# Minibinder mutations against UPF0342 protein EDD71_105161

The target is UPF0342 protein EDD71_105161 from Clostridiaceae.

Target sequence: MSVYDKAHELARALKVAPEVVEYKRALDKIKANEKNKKMVDDFRNKQIEMYKLKMEGKEPSKEQMDAINNLMGIISLNSDIREFLGAEMRFSRLWEDIMKILGDAVDIDLDFGQNK

Starting binder: SSLYAVMVLVARSPEGKKLLMLMYNNKLLRYIMAYMEAEKEMKRVGDDPEARKRIKDRMDRRSKELDEFAALLAAALKEAEEEKAAQ

Here is the predicted structure of the unmutated complex.
């Protein structure tokens, strides 16, 4: 059986995987509600700010931490957003696991010019 | 493992970049949730210095793990852009 046959088998499994199906459904529900979509957008912007700080070697200020904690508190009261974030976490873990399996199997070192 | 190598290959496309950022967002969300629980735990244990130290050490470890992944992600994004520019 070829590598491509196995890749197609994986693709078929992903289409019915609970992690994928639930993520797509939850995402559609968020997009259908403009208020919820805006709240998720706001949370994503806070996450992007945190990523940028980490890239600059900086720590978030108390004000920045308070803002994301407060937004997280508000989000936790919304069942659709909680469902979406949970589904996204499960999908992300599945994807990371698949990437790790593939990486381990091919075992190629592409870390040029980087310290490990 | 060769997770970094796969991250570089995935980072070559806009769709792949989005999936890598999703992985970071997930790790960050888990960190935020742990931070909120740690604040609650700090209130429960009060001034007990050993208990407070355990909570701080745990959160420092989680922060370091997030920093390590962020560094790995940034390196993979930079390497993918350098390969693209060299074509």

All structures and binding outcomes here are computed predictions, with no experimental measurements behind them.

1. With L3->Y and L22->Y, the binder underperforms the starting design in silico, so the start remains the baseline. Binder Y3 keeps leucine's contacts with target M99 and K100, but Y22 trades packing against target E88 and F91 for a backbone hydrogen bond to S92. That lost packing may be the cost, though neither mutation is tested alone.

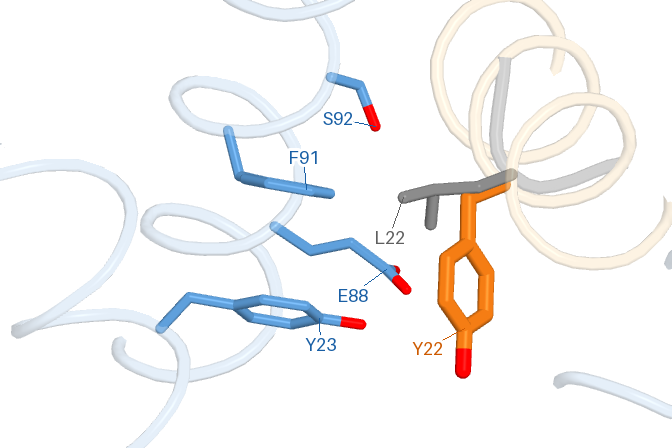
Binder L22->Y, with the old side chain gray, the new one orange, and target Y23, E88, F91 and S92 blue. Each close-up shows one of several predicted models, with close polar atoms joined by dashes; only those that persist from model to model count as bonds in the text.

2. M23->Q and M33->K are expected to reduce affinity and are dropped. Binder Q23 still touches target W95 and E96 but no longer reaches M99, while position 33 moves from target M89 to M72. Both mutations put polar groups near target methionines, which probably prefer nonpolar partners.

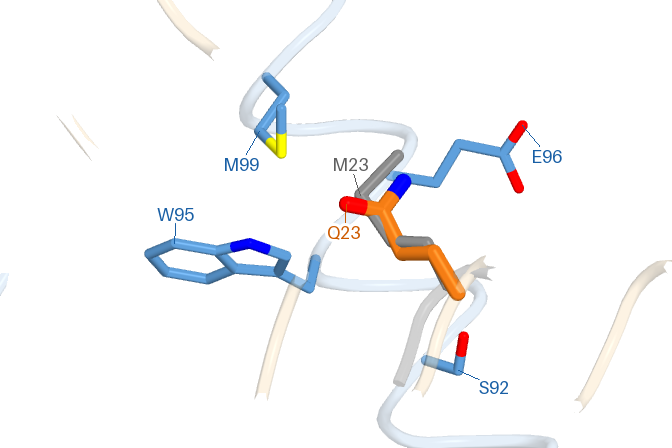
Binder M23->Q beside target S92, W95, E96 and M99.

3. I32->L and M36->K raise predicted affinity, giving a new baseline. In binder helix 2, L32 meets the same target residues as isoleucine (F43, I68 and M72), and K36 keeps the contact with target M72. Binder Y35 loses target N69. These contacts do not explain the gain.

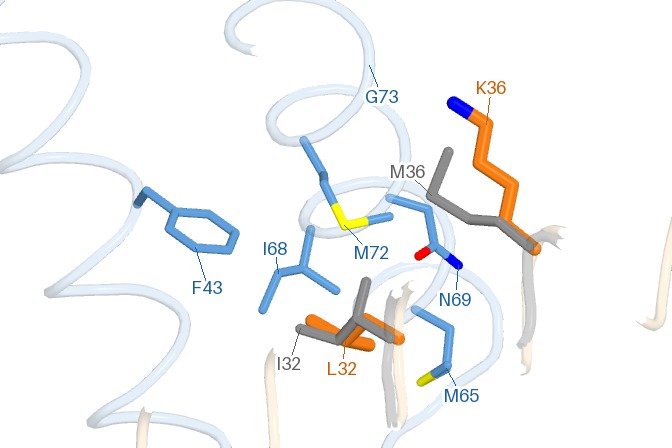
Binder I32->L and M36->K near target F43, I68, N69 and M72.

4. L28->P is predicted to destabilize the complex severely and is discarded. Binder L28 lies against target Q47 and M50, whereas proline meets Q47, I48 and Y51. The binder shifts on the target, and its N25 loses a backbone hydrogen bond to target Q47. Proline lacks the amide hydrogen a helix relies on, so it plausibly distorts helix 2.

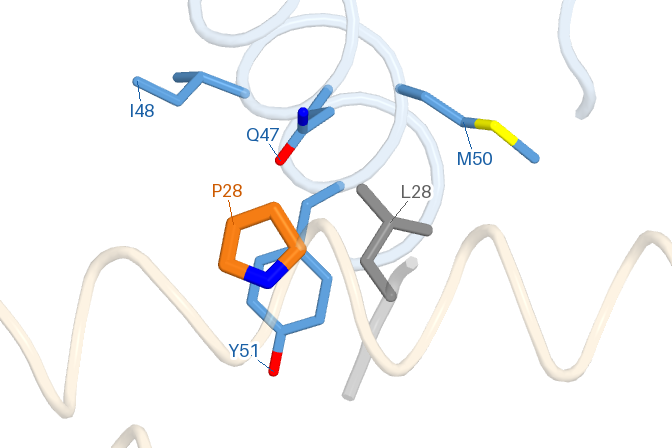
Binder L28->P among target Q47, I48, M50 and Y51.

5. Y35->W leaves predicted affinity about the same, and the baseline stands. The larger ring keeps target M65 and adds N69, while binder L32 exchanges target F43 for M65. The gains and the loss may cancel.

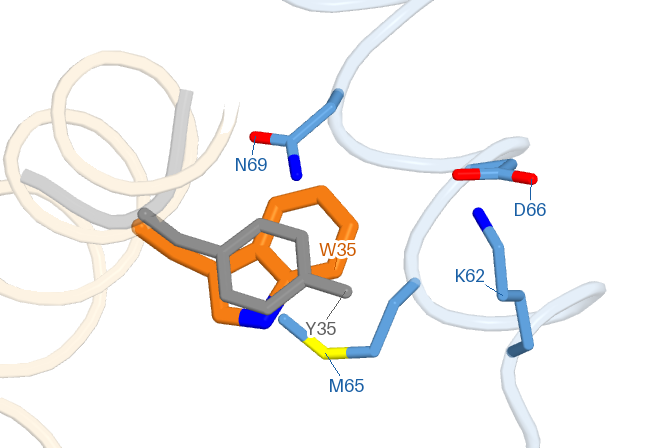
Binder Y35->W facing target K62, M65, D66 and N69.

6. With L9->M and V10->P, predicted affinity falls, so neither is kept. Binder L9 rests on target L110 and V10 grazes target M99, but neither replacement holds a lasting contact. Binder L3 also loses target M99, and binder M23 loses target W95. Proline may unsettle helix 1, although its effect is not isolated.

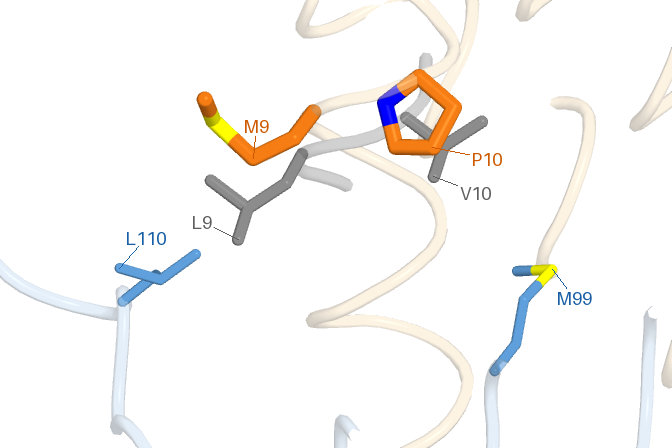
Binder L9->M and V10->P with target M99 and L110.

7. Y35->F performs on a par with the baseline in silico and is not adopted. Both rings lie against target M65, suggesting that the tyrosine hydroxyl contributes little.

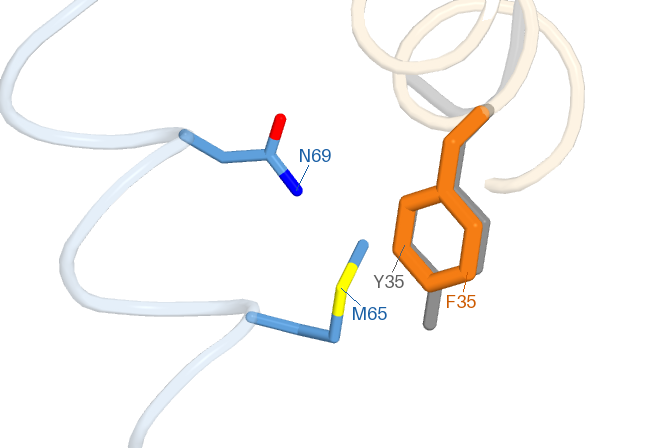
Binder Y35->F beside target M65 and N69.

8. S63->N and D67->N are predicted to stabilize the complex, and both carry forward. In binder helix 3, S63 has no consistent partner, and D67 forms a salt bridge with target K54 but sits near the like-charged target E59. Each new asparagine hydrogen-bonds to both K54 and E59, and binder L66 joins in against K54. Neutral amides can donate and accept hydrogen bonds, which probably suits this oppositely charged pair.

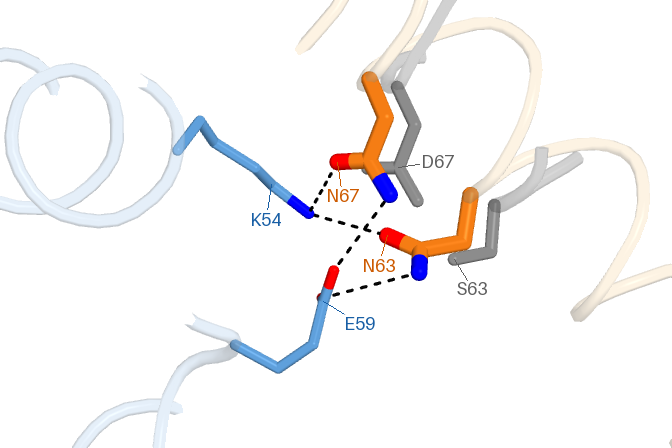
Binder S63->N and D67->N opposite target K54 and E59.

9. A70->T is expected to enhance affinity and enters the baseline. Alanine touches only target Y51, while threonine also reaches K54. As the round's only mutation it earns the credit, probably by filling a little space between helix 3 and the target.

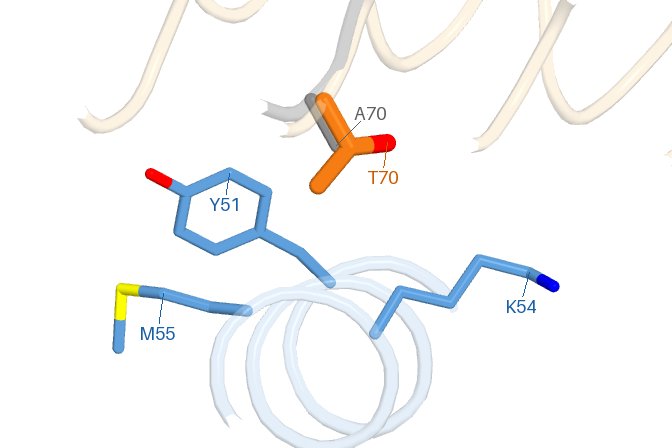
Binder A70->T near target Y51, K54 and M55.

10. S2->H with M23->H underperforms in silico, leaving the baseline unchanged. Binder position 2 moves its hydrogen bond from target D104 to D107. Binder H23 gains a hydrogen bond to target S92 but gives up methionine's packing on W95 and M99. A polar bond may be poor compensation for that nonpolar contact.

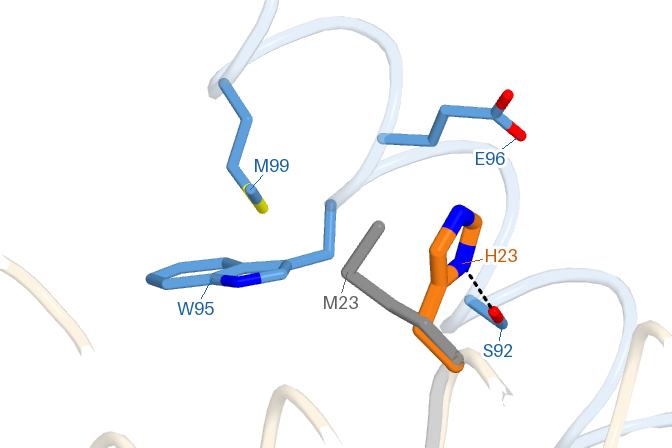
Binder M23->H with target S92, W95, E96 and M99.

11. L32->W makes little difference to predicted affinity, so leucine stays. Tryptophan retains target F43, I68 and M72 and extends to K46, Q47 and M50. However, binder Y24 loses its hydrogen bond to the target Y51 backbone, and binder L29 loses target M72. The site seems to accept bulk without rewarding it.

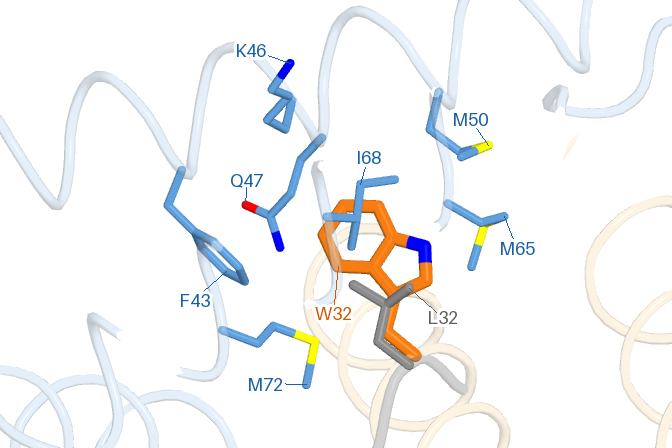
Binder L32->W among target F43, K46, Q47, M50, I68 and M72.

12. L19->K and N63->Y roughly match the baseline in silico and are set aside. Binder K19 keeps target W95 but loses F91. Binder Y63 rests against target E59 and hydrogen-bonds to it, without asparagine's bond to K54, and binder N67 loses its bond to E59. The contacts do not show why these losses cost so little.

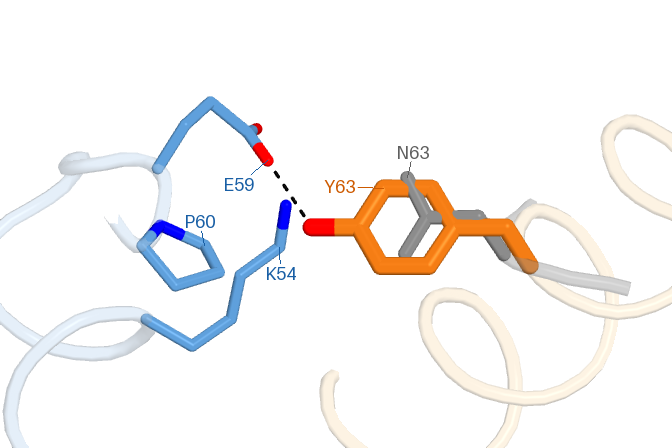
Binder N63->Y beside target K54, E59 and P60.

13. M23->K and Y24->I are predicted to destabilize the complex and are not retained. Binder K23 forms a salt bridge with target E96 in place of packing across W95, E96 and M99. Binder I24 still touches target Y51 but has no hydroxyl to bond to its backbone. The new charge pair apparently cannot offset these losses and those at binder S2 and L3.

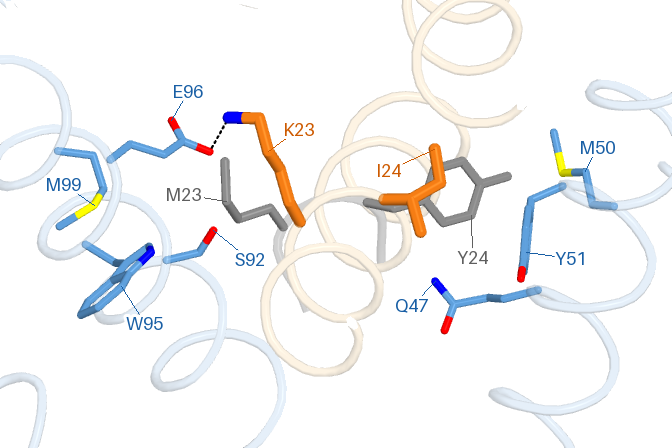
Binder M23->K and Y24->I with target Y51, W95, E96 and M99.

14. After A5->M and N63->K, predicted affinity falls and the baseline holds. Binder position 5 moves from target L110 to V106 and I108, and binder L9 also loses L110. Binder K63 replaces hydrogen bonds to target K54 and E59 with a salt bridge to E59, while binder N67 loses E59. Either rearrangement could be responsible.

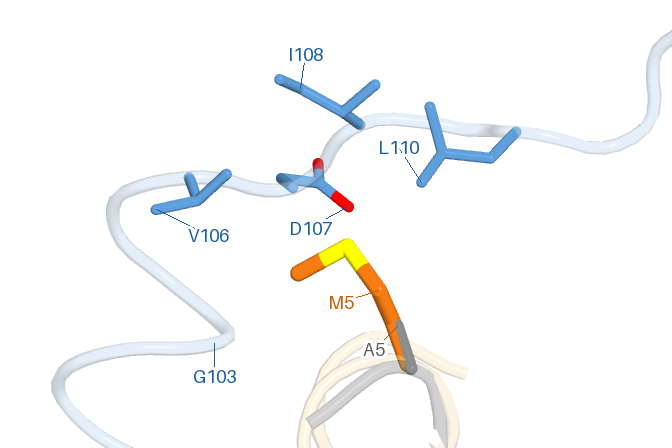
Binder A5->M near target V106, I108 and L110.

15. Y24->W with L29->Y outperforms the baseline in silico and replaces it. Binder W24 gives up the hydrogen bond to the target Y51 backbone but spreads across Q47, M50 and Y51. Binder Y29 keeps leucine's partners, target F43, M72, L85 and M89, and binder T70 gains target M55. Broader aromatic packing is a likely reason, though the credit cannot be divided.

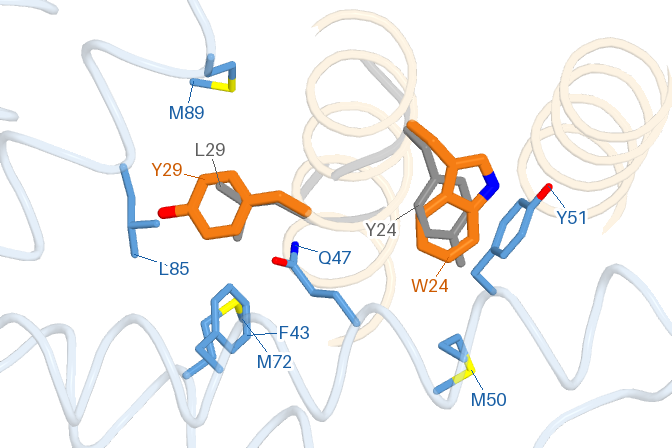
Binder Y24->W and L29->Y with target F43, Q47, M50, Y51, M72, L85 and M89.

16. A5->E and N26->T are expected to leave affinity essentially unchanged and are not carried forward. Binder T26 keeps target M89 and S92, adding contact with E88 and a hydrogen bond to S92. Binder position 5, previously just brushing target I108, now puts a negative charge near target D107. That repulsion may cancel a gain at position 26.

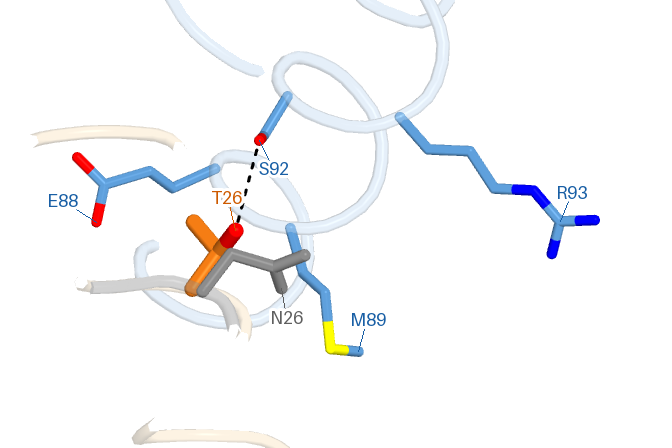
Binder N26->T facing target E88, M89, S92 and R93.

17. With L19->F and W24->V, predicted affinity falls sharply, and both are rejected. Binder F19 keeps target F91 and W95. Binder V24 holds only target Y51, losing Q47 and M50, and binder T70 loses target M55. Valine, small and less suited to helices, is the likelier cause, but this round does not separate the two.

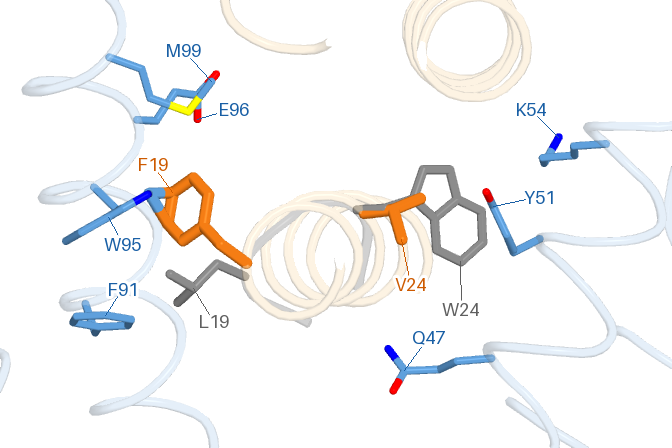
Binder L19->F and W24->V with target Q47, Y51, F91 and W95.

The best design comes from round 15 and carries Y24->W, L29->Y, I32->L, M36->K, S63->N, D67->N and A70->T. It far outperforms the start in silico, and its interface is predicted with confidence.

Final binder: SSLYAVMVLVARSPEGKKLLMLMWNNKLYRYLMAYKEAEKEMKRVGDDPEARKRIKDRMDRRNKELNEFTALLAAALKEAEEEKAAQ

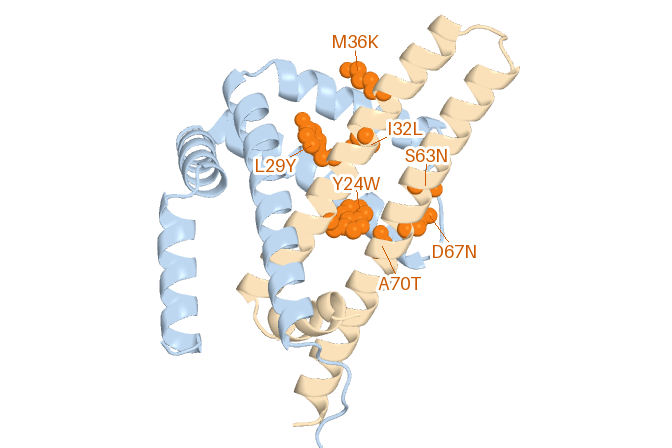
The final complex, with the target pale blue, the binder pale orange and side chains that differ from the start as orange spheres.

The predictions favor a largely nonpolar interface centered on binder helix 2. They favor W24 over target Q47, M50 and Y51, together with Y29 against target F43, M72, L85 and M89. Binder L22 suits target F91, and binder M23 spans target W95, E96 and M99. Binder position 32 takes leucine (introduced alongside K36) or tryptophan, and position 35 accepts any of the three aromatics tried. In helix 3, the models prefer neutral amides at 63 and 67 opposite target K54 and E59, with threonine at 70. Helix 1 adds nonpolar L3, V6 and M7 around target M99.

The predictions disfavor proline in the contacting helices, polar or charged replacements for binder M23, and smaller branched side chains at binder position 24, although only proline at 28 is tested alone. New salt bridges or hydrogen bonds that displace existing packing generally bring no predicted benefit.